Review of a nanobody against the strand face and C-terminal tail of a bacterial cupin

The target was a cupin from Bacteria, a member of a family built around a small beta barrel. The site posed a mixed chemical problem. One part was a greasy strand surface made by V20, I22, M23, L26, I30 and W41 of the target. Beside it ran a polar, charged stretch, with K18 on one loop and E111, D112, Y115, S116 and E119 towards the C-terminus. A binder had to bury flat hydrophobic surface while satisfying hydrogen bonds and charges close by.

Structures and outcomes alike came from computation, not from experiments. Whether any of these designs really binds is unknown.

Target sequence: MELNNMNMKVFNELSDIKEVEIMPGLHAKILHSKNQTIVFWRIEEGADLPAHSHPHEQISIINSGDFKLRIGNKERVLSTGSIAIIPSNVEHEAKALTYCEITDVFNPCREDLKYSENEG

Starting nanobody sequence: QVQLQESGGGLVQAGGSLRLSCAASGSTVGKNIVTWYRQAPGKQREWVATMLIEGMAFYASSVEGRFTLSRDNAKNTVYLQMNSLKPEDTAVYYCNLNTVTDEYWGQGTQVTVSS

Backbone model:
């Protein structure tokens, strides 16, 4: 199978990805592959992510800033270079204690974040 | 051309309910992120609620428990059910739709809650 016959763009640039404010202070650039979703977060100081869960396993990589994260019964302030694994269906919530840049990876693909392509 | 049309606003007494509608054409509400904002006179536009594709919804703390998002994919419409309305909910309510490339806004619908 040749890559140009797949419904997937294999090379991407962050500068080409539109940023959307999902909730106040939570700005996301969202990229999907077939089986995974990656979100590049720009998070304003003080922004809250309310408690929630999803079936997708999540890895959170703290690129910069101080980010308080609760995963189930465990809570920790994470900083640059910290990596968290959030298992499927485990409740989590968070608060940015400073401005944060965070990369989240989800498996399987988060269809609830997948934009339609407006091709006629 | 993507277009959004809000409807369902009006005058209501405190404690009452309204259901706002955001009907889309040129784009599919079920495949994009739909957000409600509101703006009272002299105030900044305030985020109200966001519906993600295929289900999860988030609400501003000021409306959580009183407002509920829902979607009818067959009518390509998102609804904001507003219960237990308060005078401070008085504002123009705007529907916003984000696609992979662009952002679209409706013209707004006025909600006025009298005491």
């Amino acid at each position: 199978m040749e890559l140009n016959n797949m419904n997937m763009k294999v090379f991407n640039e962050l500068s080409d990805i539109k940023e959307v404010e999902i909730m106040p202070g939570l700005h996301a650039k969202i990229l999907h592959s077939k089986n995974q979703t990656i979100v590049f977060w720009r998070i304003e100081e003080g922004a809250d992510l309310p408690a929630h869960s999803h079936p997708h396993e999540q890895i959170s990589i703290i690129n910069s800033g101080d980010f308080k994260l609760r995963i189930g019964n465990k809570e920790r302030v994470l900083s640059t270079g910290s990596i968290a694994i959030i298992p499927s269906n485990v409740e989590h919530e968070a608060k940015a204690l400073t401005y944060c840049e965070i990369t989240d990876v989800f498996n399987p693909c988060r269809e609830d974040l997948k934009y339609s392509e407006n091709e006629g | 051309q993507v277009q959004l049309q809000e409807s369902g606003g009006g005058l209501v007494q405190a404690g009452g309910s309204l259901r706002l509608s955001c009907a889309a054409s040129g784009s599919t509400v079920g495949k994009n992120i739909v957000t409600w904002y509101r703006q009272a006179p002299g105030k900044q536009r305030e985020w109200v609620a966001t519906m993600l594709i295929e289900g999860m919804a988030f609400y501003a703390s000021s409306v959580e428990g009183r407002f509920t998002l829902s979607r009818d994919n067959a009518k390509n419409t998102v609804y904001l059910q507003m219960n237990s309305l308060k005078p401070e909910d008085t504002a123009v309510y705007y529907c916003n739709l984000n696609t992979v490339t662009d952002e679209y806004w409706g013209q707004g619908t006025q909600v006025t809650v009298s005491s």

Residues are numbered sequentially along each chain, not by an antibody scheme. In the starting model, binder W47 and F58 covered target M23, with P24 and P50 beside it. Binder T50 hydrogen-bonded to the backbone of I22, L52 and I53 lay against D112 and L113, and N98 hydrogen-bonded to K18. Binder K31, N32, I33 and V100 met the tail around Y115 and S116.

The first candidate carried G55F, in CDR2. G55 had no steady contact with the target. Against the target, the G55F variant was predicted to perform better than the running best, so F55 was carried forward. The new ring made no steady contact of its own in this model. Elsewhere, binder T101 gained packing on E117 while K31 lost its packing on S116. These contacts do not explain the gain.

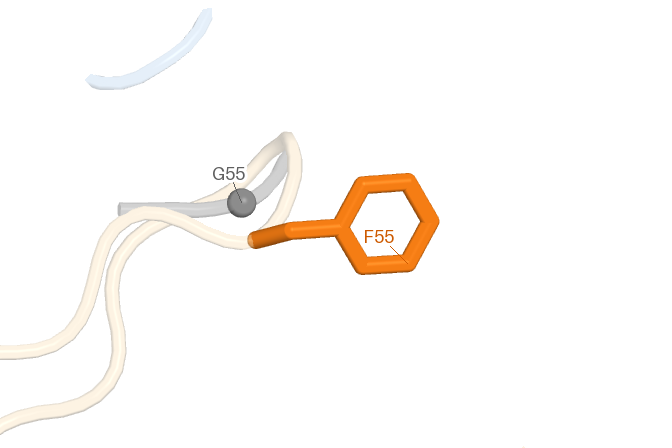
G55F on the binder, with the old side chain in gray and the new one in orange; no target residue lies close enough to be drawn. Throughout, dashed lines are the polar contacts of just the one model drawn; some don't hold up in repeat predictions, and the text doesn't count them.

The next candidate changed N98->S in CDR3. N98 hydrogen-bonded to target K18 and packed against V20. Next to the running best, the N98S variant was predicted to bind the target worse, and N98 stayed. The model gave no reliable placement for the variant, so its contacts cannot be read. Serine is shorter than asparagine and may not have reached both neighbors.

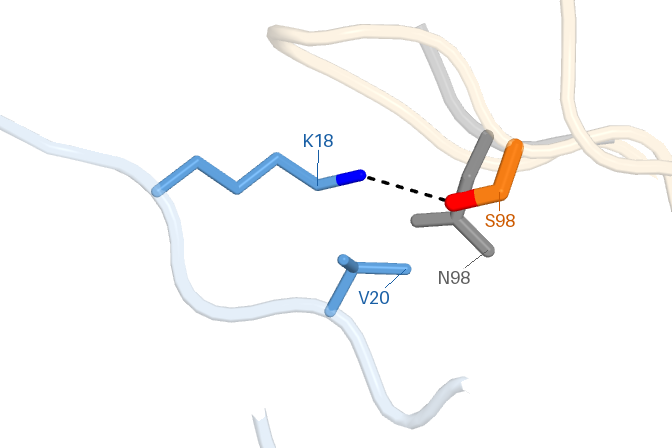
N98S on the binder, beside target residues K18 and V20.

V100->K followed, also in CDR3. V100 packed against Y115, S116 and E117 of the target and shared a backbone-to-backbone hydrogen bond with S116. V100K within the binding region was predicted to favor binding to the target, and K100 joined the running best. K100 kept only the packing on Y115. Binder K31 regained its contact with S116, but N32 lost a hydrogen bond to that residue's backbone and T101 let go of E117. On balance contacts were lost, so they leave the improvement unexplained.

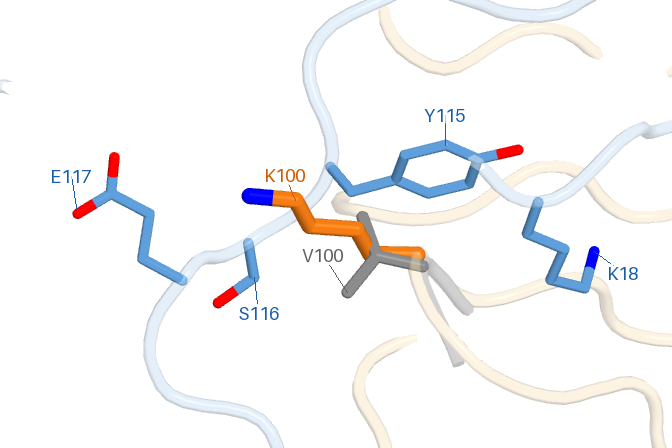
V100K on the binder, near target residues K18, Y115, S116 and E117.

Another CDR3 candidate tested T99->S. The backbone of T99 hydrogen-bonded to target K18. For variant T99S, the predicted affinity was at parity with the running best, and T99 was retained. S99 made only slight contact with K18 and Y115, and binder I33 lost its packing on V20. The two side chains are both small and carry a hydroxyl, which may be why the exchange mattered little.

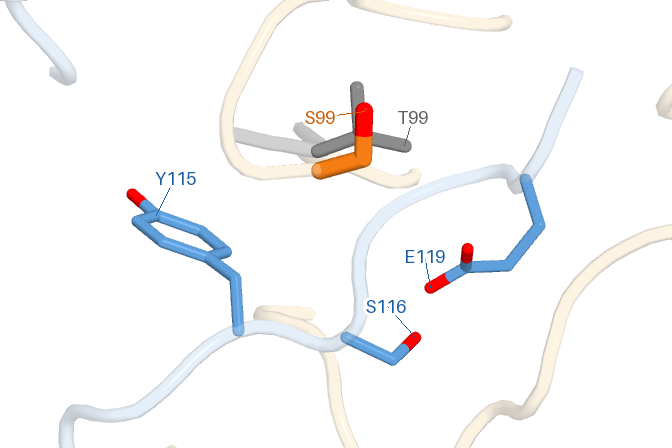
T99S on the binder, with target residues Y115, S116 and E119.

Attention then moved to CDR2 with L52->F. L52 packed against target I22 and L113. Following L52F, this binder was predicted to bind the target far less tightly, and L52 stayed in place. No dependable pose came with the variant, so the new contacts are unknown. The larger ring may not have fitted the space that leucine filled in this version of the interface.

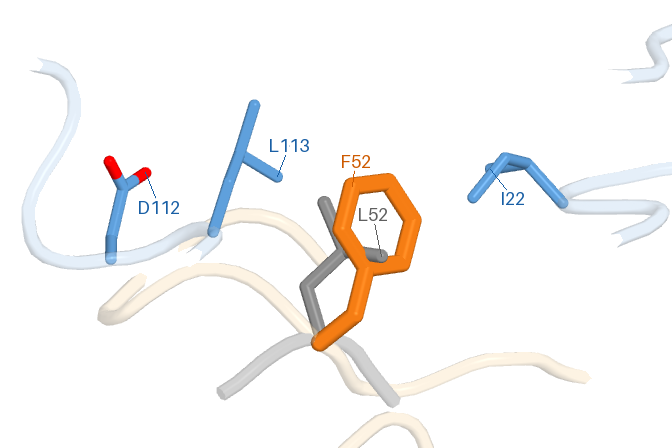
L52F on the binder, facing target residues I22, D112 and L113.

The candidate after that changed K100->A, at the CDR3 position where lysine had replaced valine. K100 packed against Y115. Against the target, the K100A variant was predicted to perform on par with the running best, and K100 was kept. A100 still packed against Y115. This suggests that the length and charge of the lysine contributed little here.

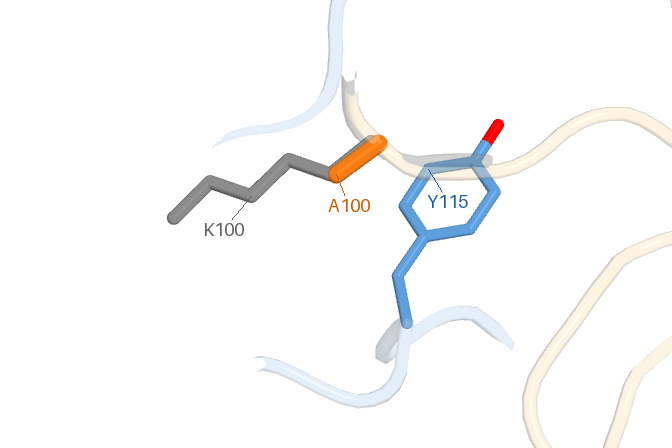
K100A on the binder, beside target residue Y115.

E54->R reversed a charge in CDR2. E54 sat against E111 and D112 of the target, two residues of its own charge. Next to the running best, the E54R variant was predicted to bind the target equally well, and E54 remained. R54 packed against the same two acids. Opposite charges would be expected to help, but the model showed no new salt bridge, which may be why no gain appeared.

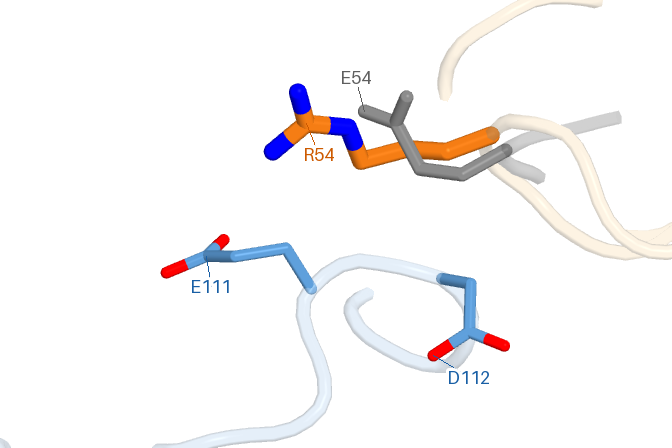
E54R on the binder, near target residues E111 and D112.

Two CDR1 changes were then made together, N32->Q and I33->V. N32 packed against Y115 and hydrogen-bonded to E119, while I33 packed against V20 and Y115. N32Q with I33V within the binding region was predicted to disfavor binding to the target, and neither was carried forward. Q32 kept the bond to E119 but lost Y115, V33 kept Y115 but lost V20, and binder I53 lost its backbone hydrogen bond with D112. The smaller valine probably covered less greasy surface, though the pair cannot be separated.

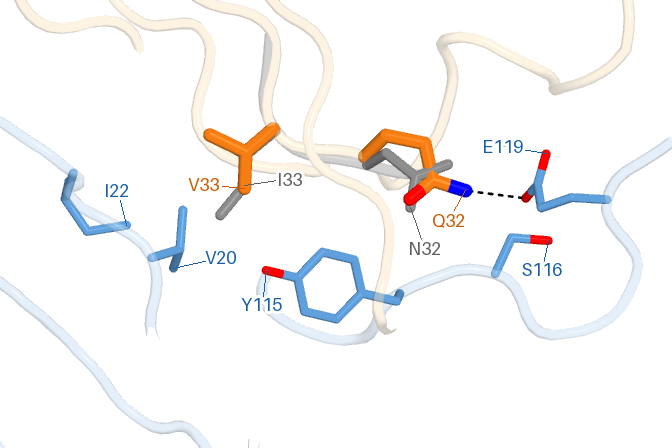
N32Q and I33V on the binder, with target residues V20, I22, Y115, S116 and E119.

L52->V returned to the CDR2 position tried earlier as phenylalanine. L52 was still packed against I22 and L113. For variant L52V, the model predicted a loss of affinity, and L52 stayed. V52 touched I22 but no longer L113, and the whole pose shifted. Binder I53 lost its backbone hydrogen bond with D112, and K100 lost Y115. A shorter side chain probably left part of the greasy surface uncovered.

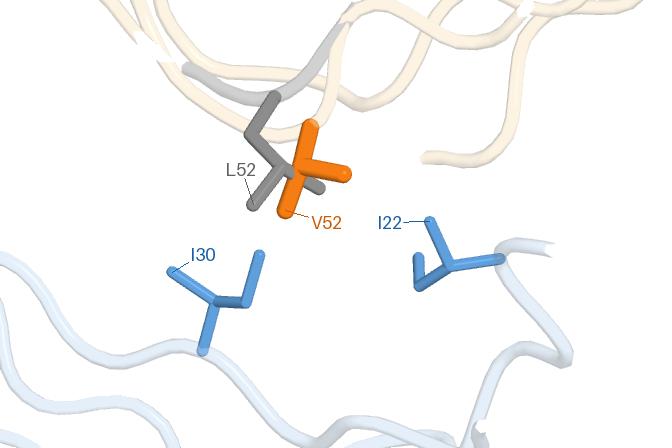
L52V on the binder, the old binder laid onto the new pose, with target residues I22 and I30.

F58->V came next, near the end of CDR2. F58 packed against M23 and P50 of the target. Following F58V, this binder was predicted to bind the target less tightly, and F58 was kept. V58 held on to M23 but lost P50. The likely reason is size: valine has less hydrophobic surface than a phenyl ring.

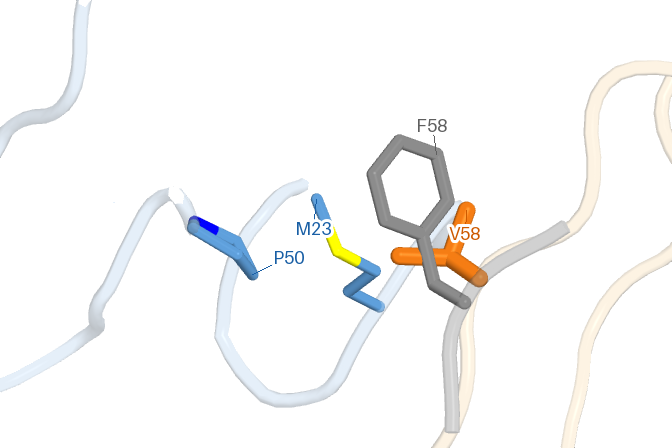
F58V on the binder, against target residues M23 and P50.

The following candidate paired S27->T in CDR1 with N98->K in CDR3. S27 hydrogen-bonded to E119, and N98 hydrogen-bonded to K18 while packing against V20. Against the target, the S27T, N98K variant was predicted to perform worse than the running best, and both original residues stayed. T27 made only a marginal contact with E119. K98 kept V20 but not the bond to K18, and I33 lost V20. Placing a lysine near the target's own lysine would be expected to cause repulsion, but the threonine may share the blame.

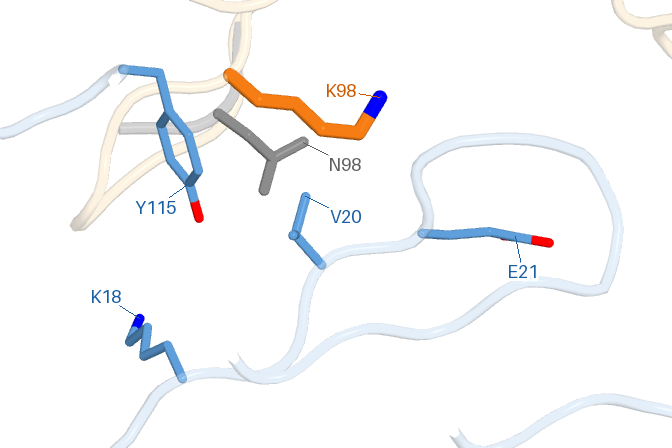
N98K on the binder, near target residues K18, V20, E21 and Y115.

I53->G removed a whole side chain from CDR2. I53 packed against D112, L113 and K114 and shared a backbone-to-backbone hydrogen bond with D112. Next to the running best, the I53G variant was predicted to bind the target better, and G53 was carried forward. G53 itself made little contact, but the pose shifted. Binder K31 gained a side-chain hydrogen bond to the backbone of E111 and a backbone-to-backbone one with Y115, and N32 gained one to the backbone of S116. Losing the bulky isoleucine may have let CDR1 settle closer to the polar tail.

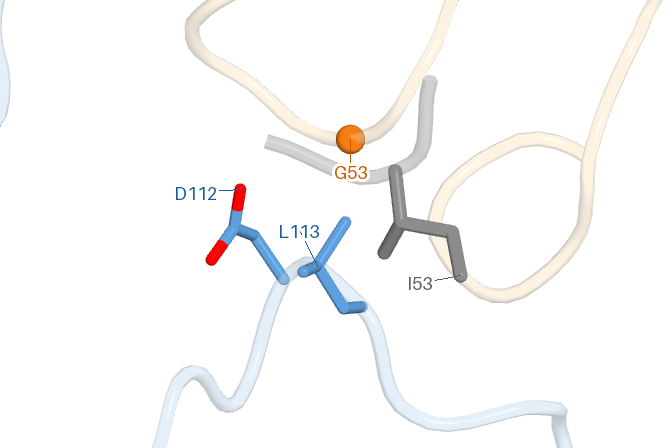
I53G on the binder, the old binder laid onto the new pose, with target residues D112 and L113.

N32->D and K100->R were tried together on this shifted interface. N32 hydrogen-bonded to both the backbone and the side chain of S116, and K100 packed against Y115. N32D with K100R within the binding region was predicted to have a neutral influence on binding to the target, so N32 and K100 remained. D32 kept both bonds to S116. R100 kept Y115 and added a salt bridge and a backbone hydrogen bond to E119, but binder K31 lost its backbone bond with Y115. That loss may have offset the new charge pairing.

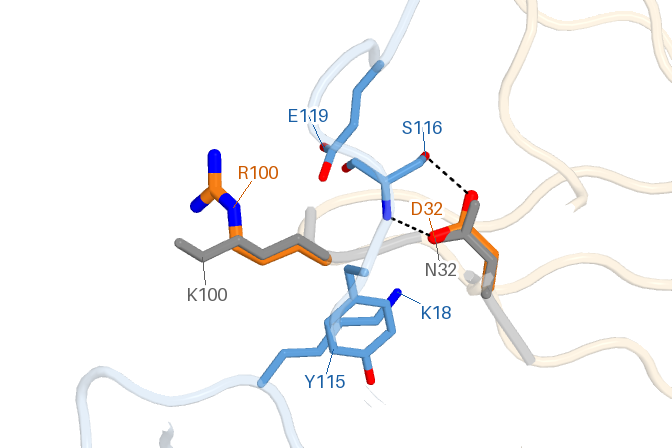
N32D and K100R on the binder, around target residues K18, Y115, S116 and E119.

The next pair was T50->V and F58->V, both in CDR2. T50 hydrogen-bonded to the backbone of I22 and packed against it. F58 now packed against I22, M23, L26 and P50. For variant T50V, F58V, the model predicted a large loss of affinity, and neither change was kept. V50 hardly met I22 and M23, and V58 kept only M23. K31, N32 and I33 also lost contacts. Valine cannot replace threonine's side-chain hydrogen bond, and the smaller V58 covered less surface; their shares cannot be told apart.

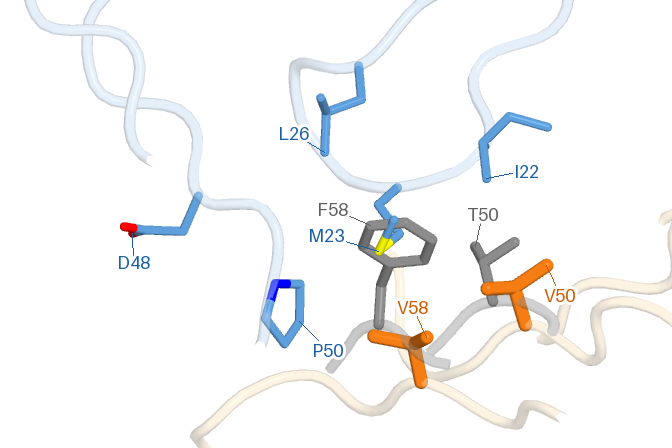
T50V and F58V on the binder, with target residues I22, M23, L26, D48 and P50.

T50->R then tested a long, charged side chain at the same position. T50 still held its hydrogen bond to the I22 backbone and its packing on I22. Following T50R, this binder was predicted to bind the target far less tightly, and T50 stayed. The variant had no trustworthy pose, so its contacts remain unknown. A bulky positive charge would be expected to sit poorly against the greasy strands.

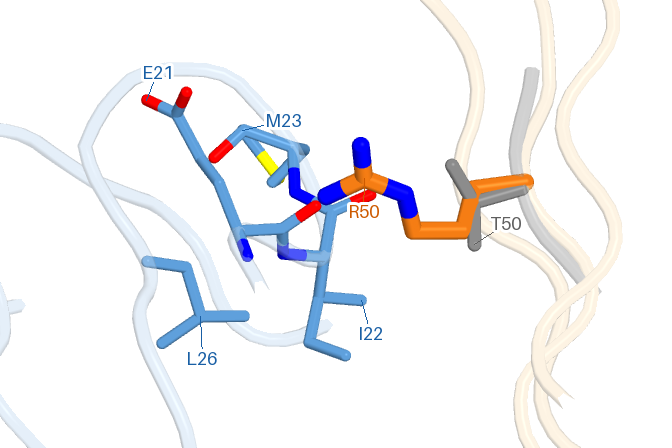
T50R on the binder, laid onto the earlier design's pose, with target residues E21, I22, M23 and L26.

The last candidate joined L52->F in CDR2 with T99->N in CDR3. L52 packed against I22 and L113, and the backbone of T99 hydrogen-bonded to K18. Against the target, the L52F, T99N variant was predicted to perform better than the running best, and both changes were adopted. F52 kept I22 and L113 and added I30 and W41. N99 kept the backbone bond to K18 and gained a hydrogen bond to E119, which S27 and N32 also reached. K31 lost its backbone bond with Y115. More aromatic surface and more polar contacts both fit the gain, but neither change was isolated here.

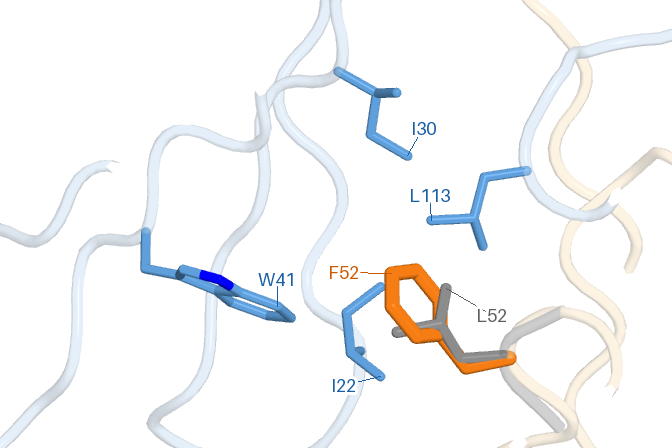
L52F on the binder, packed among target residues I22, I30, W41 and L113.

That candidate was the overall best, predicted to bind far better than the starting design. It carried G55F, V100K, I53G, L52F and T99N.

Final nanobody sequence: QVQLQESGGGLVQAGGSLRLSCAASGSTVGKNIVTWYRQAPGKQREWVATMFGEFMAFYASSVEGRFTLSRDNAKNTVYLQMNSLKPEDTAVYYCNLNNKTDEYWGQGTQVTVSS

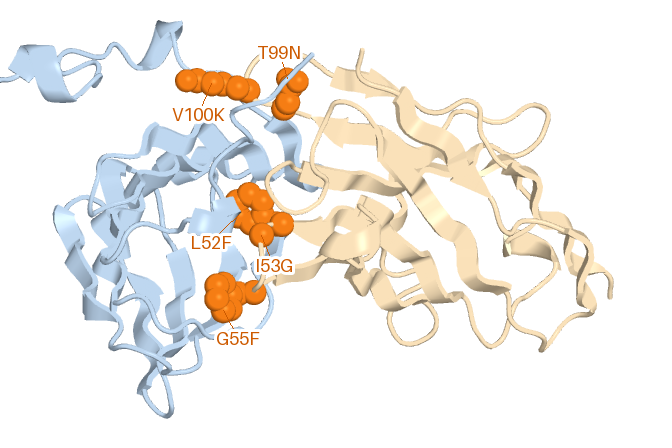
The whole final complex, with the target in pale blue, the binder in pale orange and the side chains that differ from the start as orange spheres.

For this target, the predictions favor a broad hydrophobic side chain at 58, where phenylalanine covered I22, M23, L26 and P50 and valine was worse. Position 52 also needs greasy bulk: valine was too small, while phenylalanine did poorly before I53G and well after it, alongside T99N. Its fit therefore seems to depend on the surrounding interface. Position 50 favors a small side chain that can hydrogen-bond to the I22 backbone; arginine should be avoided, and valine looked poor when paired with F58V.

On the polar side, asparagine at 98 suits K18, whereas serine was worse and lysine was worse in a pair. Asparagine at 32 serves S116 and E119, and aspartate was tolerated alongside K100R. Position 99 accepted serine, and asparagine there offers a bond to E119, with its own benefit unproven. Position 100 preferred lysine to valine, but alanine did as well, so charge is not clearly needed. Position 54 accepted either charge.

Glycine at 53 was favored over isoleucine, a reminder that filling every gap is not always best. Phenylalanine at 55 was favored over glycine, and in the final model it packed against H54, P55, H56 and D112. Above all, the predictions favor keeping the hydrophobic center well covered while leaving CDR1 free to bond with the tail.